# Design review: a minibinder against a Priestia DUF2521 family protein

Target, a DUF2521 family protein from Priestia (possibly one domain of it): MTVITTFKERRREKEMKYERKVMSGISLEKLYKEMMRYFQPLMFYSTKNNRSVEEGCLDIAVEAFLLGAKYSRFGYYGEQEEKVRARSEKEGKKLVSALFDYLSFWTEDHYELPTGDGLYMLCEAYVDGWWTEGFRFGKKRYALKLS

Starting design: SEEEQQFFLELRVAFRSPDFGRVFSLSQFRDRFEELPPEDRKQFIEDFQEALDRFGGNFEKLAEAFIEALRRFGLDEDAERAEAAEEAAREAER

Predicted complex (target, then binder):
Amino acid sequence: MTVITTFKERRREKEMKYERKVMSGISLEKLYKEMMRYFQPLMFYSTKNNRSVEEGCLDIAVEAFLLGAKYSRFGYYGEQEEKVRARSEKEGKKLVSALFDYLSFWTEDHYELPTGDGLYMLCEAYVDGWWTEGFRFGKKRYALKLS
Amino acid sequence: SEEEQQFFLELRVAFRSPDFGRVFSLSQFRDRFEELPPEDRKQFIEDFQEALDRFGGNFEKLAEAFIEALRRFGLDEDAERAEAAEEAAREAER
């Protein structure tokens, strides 16, 4: 018997199904457009493995979107977006810090790239933007009741 | 296409593990995937969608199905990297 149905495996199947539905709210075109809007200098002045920088930015965007969607039910029940954002602040700060540390590794050698504080502010805005997209999309999905 | 956009988003979600991602490059796979004939790309996506429906909560089985599809469509280097990535993700389980 290849399937030993455990509580852990059942819960993960449910999470994957939900995440796939939420991901339908993300445009790949928008992912790349927003990445370029915030981090275009890093893309032009990165060393030979630009794909690594790109993948990190895309991974954080996906995580921020899912985080916003995770908290969207509070907004569905009437809580203001800024208050809901505060509920996830600790998790959001971890994403910002992870992106900042990752991109800081790639910016040390380029004089035209944002400095530490400036880069951190860009990371905050990028993560917050994707959190907001996920939050708003998640509110719509919550109203439809996931099956 | 929109179908391919959704496919890559689903891959990104399915294989989110940092240990898997450190070894298997989704972007390198994408480059080779896009060189496949359109019929093969469509069939690959359909095969993986079926695996997601059947094995979505089981990382090991999902990774095995992905590796089998990679080999079936001649993406042997990506298959070898995906095997190594699965093993890395298993070792990190501890």
């Amino acid at each position: 018997m290849t399937v030993i149905t455990t509580f852990k495996e059942r819960r993960r199947e449910k999470e994957m199904k939900y995440e796939r539905k939420v991901m339908s709210g993300i445009s790949l075109e928008k992912l790349y457009k927003e990445m370029m809007r915030y981090f275009q200098p890093l893309m032009f002045y990165s060393t030979k493995n630009n794909r690594s920088v790109e993948e990190g930015c895309l991974d954080i965007a996906v995580e921020a979107f899912l985080l916003g969607a995770k908290y969207s039910r509070f907004g569905y029940y009437g809580e203001q977006e800024e208050k809901v954002r505060a509920r996830s602040e600790k998790e959001g700060k971890k994403l910002v810090s992870a992106l900042f540390d990752y991109l800081s590794f790639w910016t040390e050698d380029h004089y035209e790239l944002p400095t530490g504080d400036g880069l951190y502010m860009l990371c905050e805005a990028y993560v917050d933007g994707w959190w907001t997209e996920g939050f708003r999309f998640g509110k719509k999905r919550y109203a439809l009741k996931l099956s | 296409s929109e179908e391919e956009q959704q496919f890559f988003l689903e891959l990104r979600v399915a294989f989110r593990s940092p240990d898997f991602g450190r070894v298997f490059s989704l972007s390198q796979f994408r480059d080779r995937f896009e060189e496949l004939p359109p019929e093969d790309r469509k069939q690959f996506i359909e095969d993986f969608q079926e695996a997601l429906d059947r094995f979505g909560g089981n990382f090991e089985k999902l990774a095995e199905a992905f590796i089998e599809a990679l080999r079936r469509f001649g993406l042997d280097e990506d298959a070898e990297r995906a095997e190594a990535a699965e093993e890395a993700a298993r070792e990190a389980e501890r």

All structures and outcomes here came from a predictive model rather than from experiment, and real binding may differ.

Step 1. The paired edit p.Arg30Val/p.Asn58His came out behind the starting baseline in the prediction. Arg30, in the binder's third helix, had only grazed target Tyr32, and the binder's loop residue Asn58 had been similarly marginal against target Glu9. The variant could not be placed on the target with confidence, so there were no new contacts to interpret. The slight original contacts did not explain the setback, and neither edit could be singled out. Both were discarded.

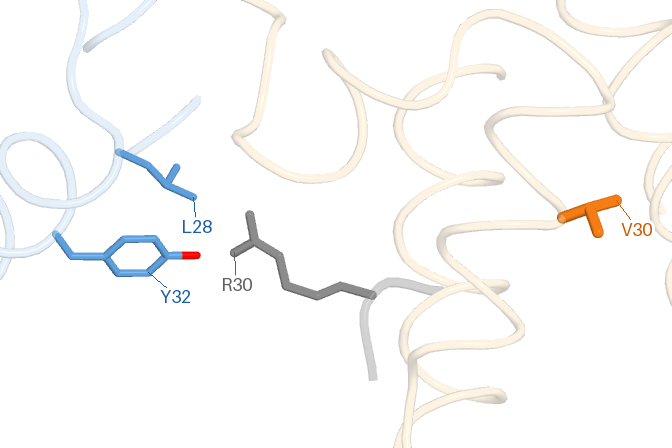
The p.Arg30Val edit near target Leu28 and Tyr32, with the variant laid onto the earlier design's pose, the old side chain in gray, the new one in orange and target residues in blue. Each close-up shows one of several predicted models, with close polar atoms joined by dashes; the text goes by what most predictions agree on, which may be fewer bonds.

Step 2. With p.Val13Ile, the design was about as likely to bind as the baseline, by the model. Val13, in the binder's first helix, lay against target Glu19 and Met23. Isoleucine, a similarly branched side chain with an extra carbon, kept those contacts and also reached target Val62, while binder Leu52 lost its contact with target Arg20. The site appeared to have room for a slightly larger hydrophobic residue without offering a net reward for it. Valine stayed.

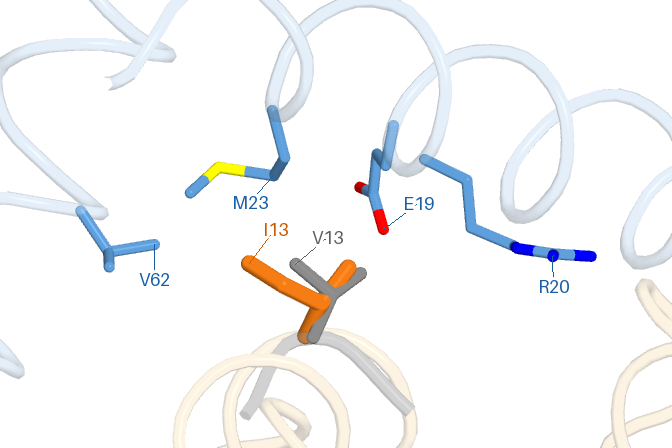
The p.Val13Ile edit with target Glu19, Arg20, Met23 and Val62.

Step 3. On its own, p.Asn58Lys left the binder less likely to bind, by the model. The light contact between binder Asn58 and target Glu9 gave way to a complex with no reliable placement. Lysine near a glutamate might have been expected to help, so the contacts did not account for this. Both variants that replaced Asn58 had now lost a dependable pose, which suggested that this loop preferred asparagine, whose small amide side chain often suits turns. The edit was dropped.

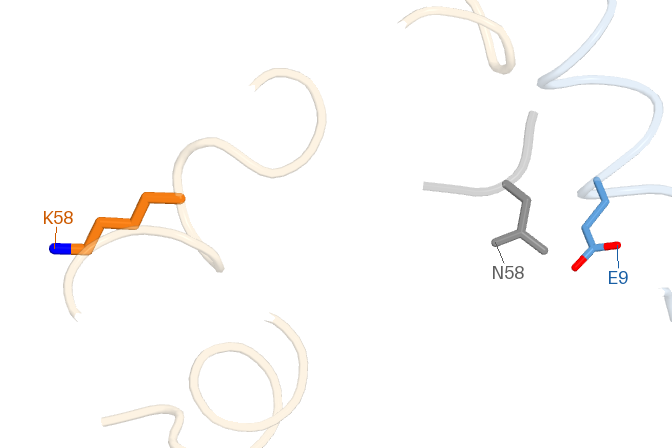
The p.Asn58Lys edit near target Glu9, with the variant laid onto the earlier design's pose.

Step 4. The edit p.Leu52Tyr came out level with the baseline in the prediction. Leu52, in the binder's fourth helix, rested against target Arg20, and tyrosine did the same. An arginine offers a stretch of aliphatic chain and a flat charged head, so either a leucine or an aromatic ring can lie along it. The larger residue found no additional partner, and leucine was retained.

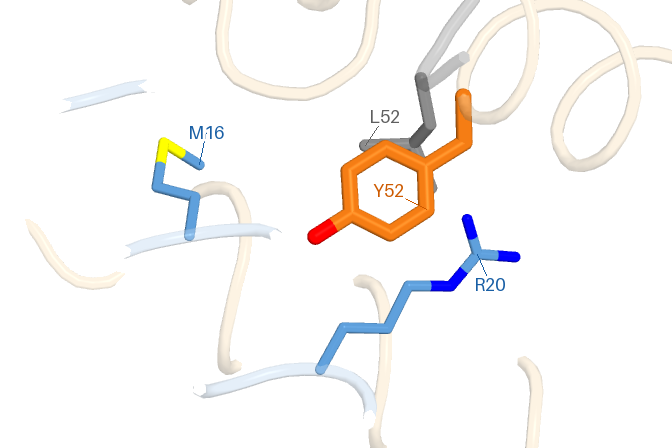
The p.Leu52Tyr edit with target Met16 and Arg20.

Step 5. Together, p.Gln6Asn/p.Ser17Arg came out ahead in the prediction. Neither Gln6, in the binder's first helix, nor Ser17, in the loop after it, had held a consistent contact with the target. Asn6 now sat against target Leu28, whereas Arg17 lay close to target Arg12, a pairing of like charges that would ordinarily be unfavorable. Binder Glu93 also came to rest against that target arginine. The added contacts may have outweighed any repulsion, but neither edit was tested alone and the credit could not be divided. Both entered the baseline.

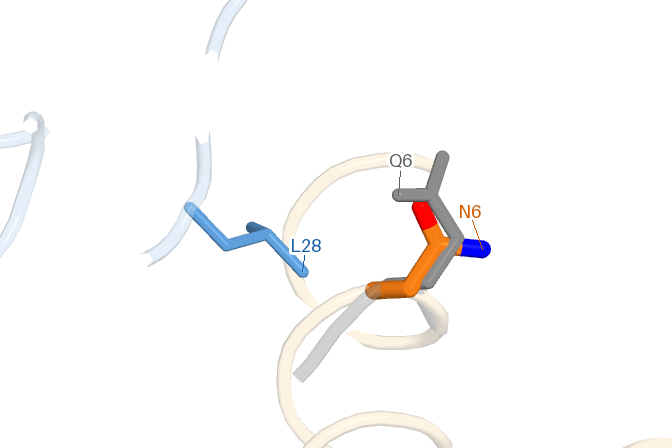
The p.Gln6Asn edit beside target Leu28, with the old binder laid onto the new pose.

Step 6. The model saw little difference in the likelihood of binding after p.Arg12Lys. The binder's Arg12, in its first helix, had formed salt bridges with target Glu55 and Asp59, donated a hydrogen bond to the backbone of Glu55, and lain against both residues and Leu58. Lysine kept only the salt bridge to Asp59 and the contact with Leu58. Since losing the Glu55 interactions cost nothing evident, the essential features were probably a positive charge at Asp59 and an aliphatic stem along Leu58. The baseline kept arginine.

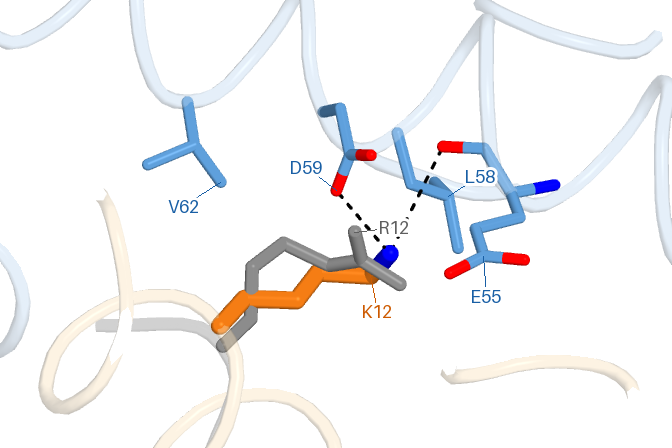
The p.Arg12Lys edit with target Glu55, Leu58, Asp59 and Val62.

Step 7. After p.Ser27Gly, the design was more likely to bind, by the model. In the baseline, Ser27 of the binder's third helix only brushed target Arg51 and Glu55, and glycine did likewise. Elsewhere, binder Leu9 lost its contact with target Leu31. Nothing in these contacts explained the gain. Removing the side chain may have let the helix settle more comfortably against the target, although glycine usually costs some helix stability. Gly27 was carried forward.

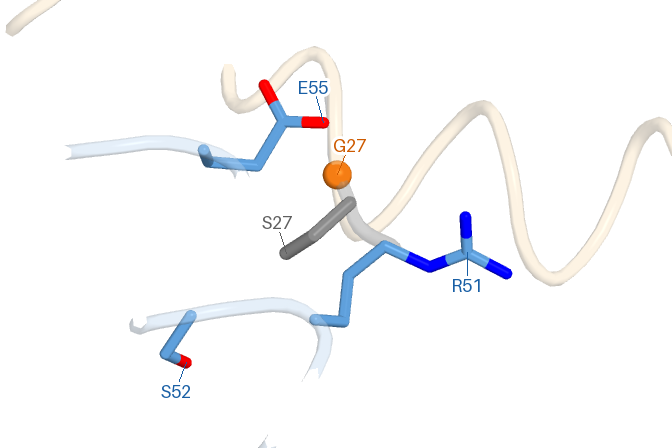
The p.Ser27Gly edit with target Arg51, Ser52 and Glu55.

Step 8. A further change at position 6, p.Asn6Arg, came out ahead of the baseline in the prediction. By this point binder Asn6 made only glancing contact with target Leu28. Arginine lay properly against that leucine and formed hydrogen bonds to the backbone of target Met23 and Ile26, where a target helix gives way to a loop. Backbone carbonyls at the end of a helix often lack partners, and arginine has the reach and the donors to supply them. That combination of nonpolar contact and hydrogen bonding plausibly produced the improvement. Arg6 joined the baseline.

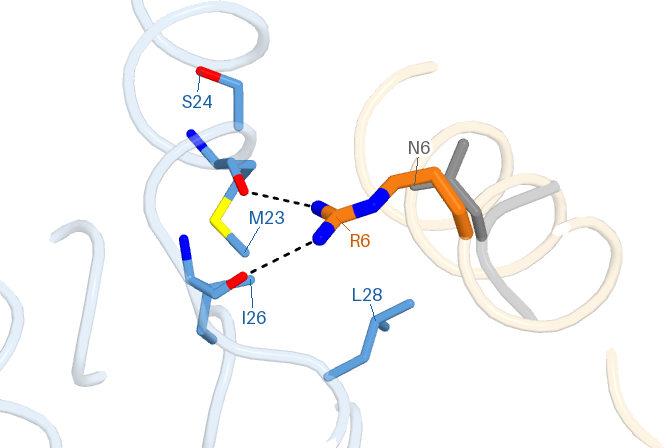
The p.Asn6Arg edit with target Met23, Ser24, Ile26 and Leu28.

Step 9. The edit p.Gly21Lys made binding more likely, by the model. Gly21, in the binder's second helix, had no lasting contact with the target, while lysine just reached target Asp59 and Glu63. It formed no salt bridge, but a positive charge near this acidic patch could have helped at a distance, and lysine also favors a helix more than glycine does. Elsewhere, the backbone of binder Gly56 gained a hydrogen bond to target Arg20. These possible contributions could not be separated. Lys21 was kept in the baseline.

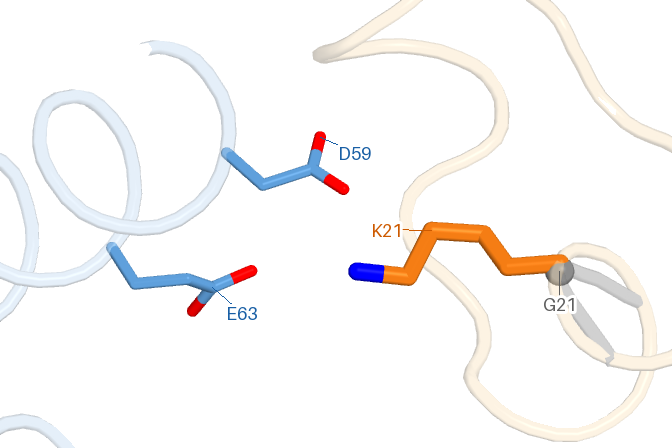
The p.Gly21Lys edit near target Asp59 and Glu63.

Step 10. With p.Arg12Leu, the design fell far behind in the prediction. In the current baseline, binder Arg12 ran along target Leu58, Asp59 and Val62 and made a salt bridge to Asp59. Leucine only skimmed Leu58 and Asp59, and the hydrogen bond from binder Gly56 to target Arg20 also disappeared. Set beside the tolerated lysine of step 6, this suggested that the position needed length and positive charge. A shorter hydrophobic residue apparently could not substitute, despite the nonpolar neighbors. The edit was rejected.

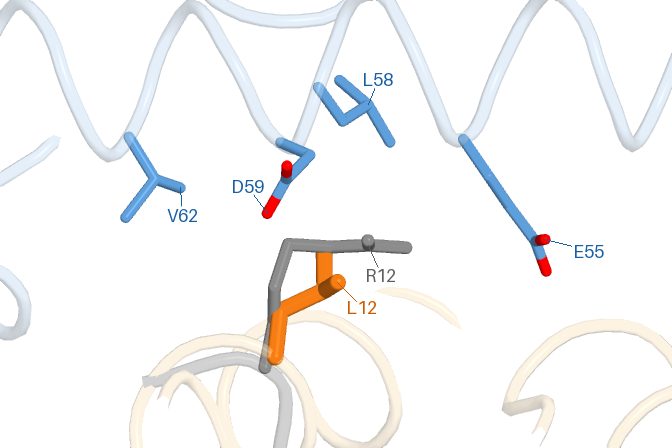
The p.Arg12Leu edit with target Glu55, Leu58, Asp59 and Val62.

Step 11. The prediction put p.Phe48Met on a par with the baseline. Position 48, in the binder's fourth helix, had no persistent target contact as either phenylalanine or methionine. Binder Arg6 lost its hydrogen bond to the backbone of target Met23, and binder Leu9 lost contact with the same residue, without an evident penalty. Exchanging one large hydrophobic side chain for another away from the interface seemed to be tolerated. Phenylalanine remained.

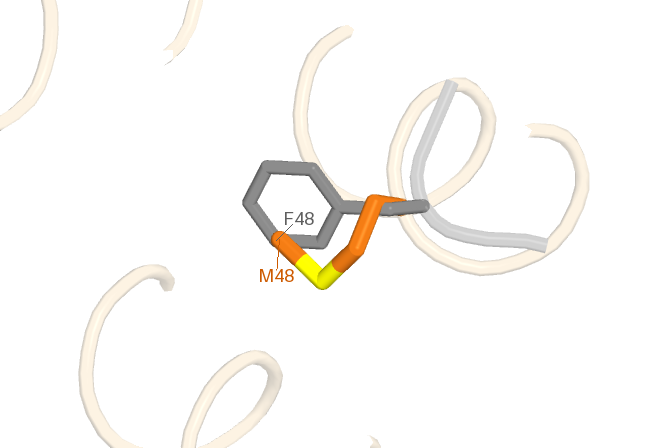
The p.Phe48Met edit, with no target residue close enough to be drawn.

Step 12. The pair p.Gln43Glu/p.Glu86Leu came out neither ahead nor behind in the prediction. These positions, in the binder's fourth and sixth helices respectively, did not engage the target before or after the change. The hydrogen bond from binder Arg6 to the backbone of target Met23 again vanished at no apparent cost, suggesting that this particular bond was dispensable. Neither edit was adopted.

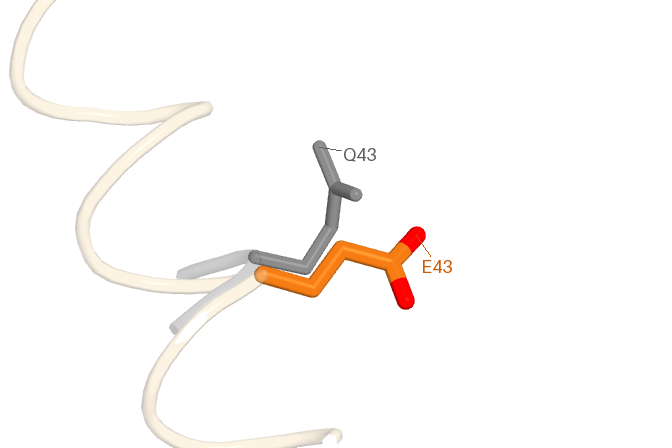
The p.Gln43Glu edit, which had no target residue near enough to show.

Step 13. By the model, p.Asp31Glu left the likelihood of binding essentially unchanged. Asp31, in the binder's third helix, formed a salt bridge with target Arg51, whereas the longer glutamate kept the charge but made only faint contact. The exact geometry of this bridge therefore seemed to matter little, perhaps because binder Glu34 also paired with Arg51 in the baseline. Whether the negative charge itself was needed went untested. Aspartate stayed.

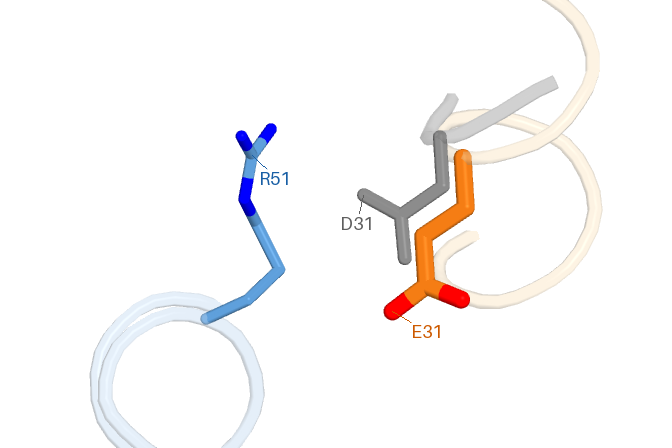
The p.Asp31Glu edit beside target Arg51.

Step 14. The edit p.Arg16Tyr made the design much less likely to bind, by the model. From the loop after the binder's first helix, Arg16 had formed salt bridges with target Glu19 and Glu63 while lying against Glu19 and Leu66. Tyrosine rested against target Asp59 and Glu63 instead, with no charge to offer either. The surrounding contacts shifted too. Binder Leu9 moved from target Met23 to Leu28, binder Val13 reached target Leu66, and binder Asp53 formed a salt bridge with target Arg20. Meanwhile binder Gln5 and Arg12 lost their close fit against target Tyr32 and Asp59, respectively. The likeliest cause of the drop was the removal of a positive charge that linked acidic residues on separate target helices. Arg16 was retained.

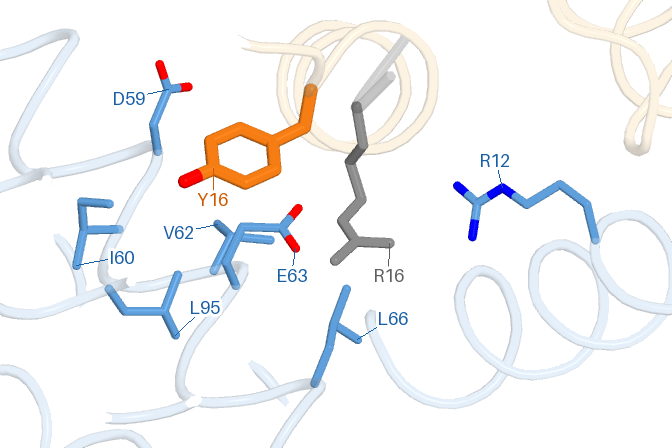
The p.Arg16Tyr edit among target residues including Asp59, Val62, Glu63 and Leu66.

Step 15. Tested singly, p.Arg30Asn came out behind in the prediction. Binder Arg30, marginal in the starting design, now lay against target Arg51 and formed a salt bridge with target Glu54. The shorter, neutral asparagine lost that bridge and scarcely reached Arg51. Binder Gln5, Leu9, Arg12 and Asp53 shifted their contacts just as in step 14. The bridge and the close fit were apparently worth more than relief from the like charge of Arg51. Step 1 was consistent with this, though its second edit prevented a clean comparison. The baseline did not change.

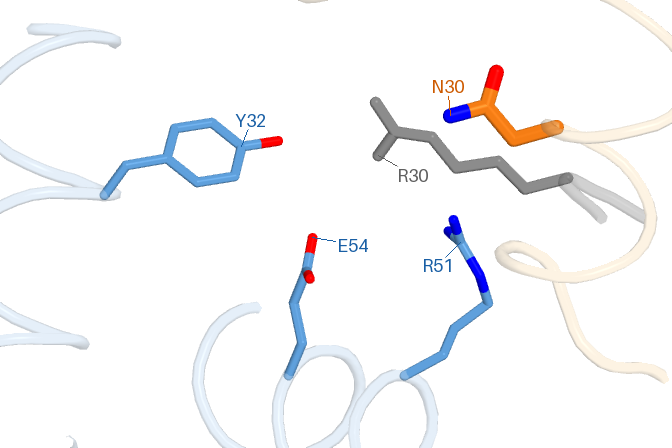
The p.Arg30Asn edit with target Tyr32, Arg51 and Glu54.

Step 16. The prediction placed p.Leu26Thr far behind the baseline. Position 26, in the binder's third helix, had only a slight contact with target Glu55 as either residue. Binder Arg12 gained contact with Glu55, and the hydrogen bond between binder Gly56 and target Arg20 was lost. These small changes did not readily explain so large a fall. Leucine may have supported the binder's own fold, a role for which the smaller, polar and less helix-friendly threonine would be poorly suited. The edit was discarded.

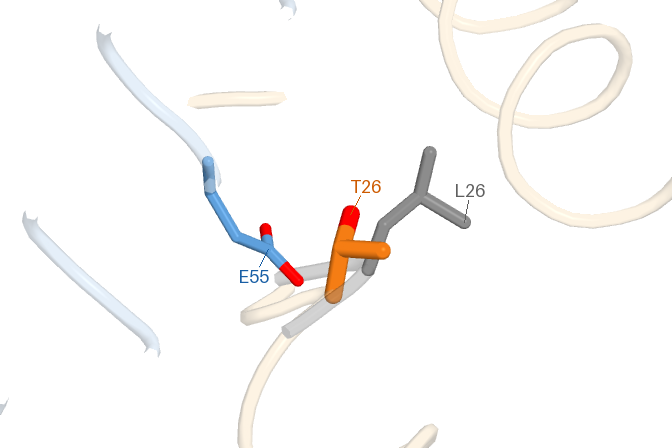
The p.Leu26Thr edit near target Glu55.

The best design was the baseline reached in step 9, which differed from the start by p.Gln6Arg/p.Ser17Arg/p.Gly21Lys/p.Ser27Gly. It came out far ahead of the starting design in the prediction, and its interface was modelled with confidence.

Final design: SEEEQRFFLELRVAFRRPDFKRVFSLGQFRDRFEELPPEDRKQFIEDFQEALDRFGGNFEKLAEAFIEALRRFGLDEDAERAEAAEEAAREAER

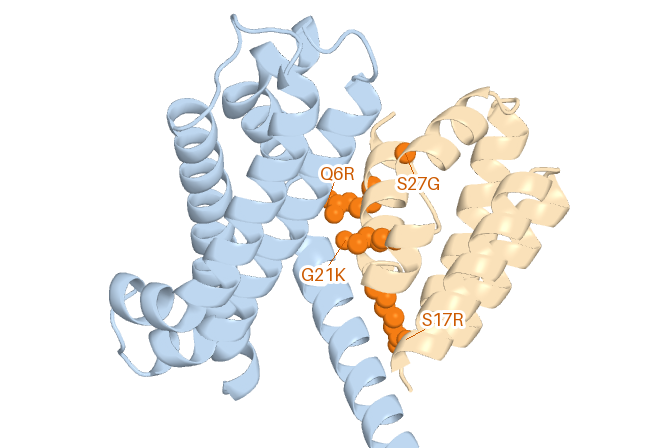
The whole final complex, with the target in pale blue, the binder in pale orange and the side chains that differ from the start as orange spheres.

Above all, the predictions favored long, positively charged side chains facing the target's acidic residues. Binder position 12 took arginine or lysine to pair with target Asp59 and lie along Leu58. Position 16 favored arginine between target Glu19 and Glu63, and position 30 favored arginine reaching target Glu54. Lysine at position 21 helped near the Asp59 and Glu63 patch. At position 6, arginine was preferred for covering target Leu28 while bonding to the nearby backbone. Arg17 was carried along without its own value being established.

Around these, the modelled interface used hydrophobic side chains at binder positions 9 and 13 against target Met23, at 52 against Arg20, and at 62 against Met16. Positions 13 and 52 accepted larger residues without benefit. Binder Glu10 and the backbone of Leu52 and Gly56 engaged target Arg20, while binder Asp31 and Glu34 met target Arg51. The model also preferred leucine at position 26, glycine at 27 and asparagine at 58, which in the final design hydrogen bonded to target Glu13, although the reasons for these preferences were uncertain.

The edits tried away from the interface, at binder positions 43, 48 and 86, brought no predicted gain. The predictions argued against neutral replacements for the arginines at 12, 16 and 30, and against assuming that a residue with little target contact, such as Leu26, was free to change.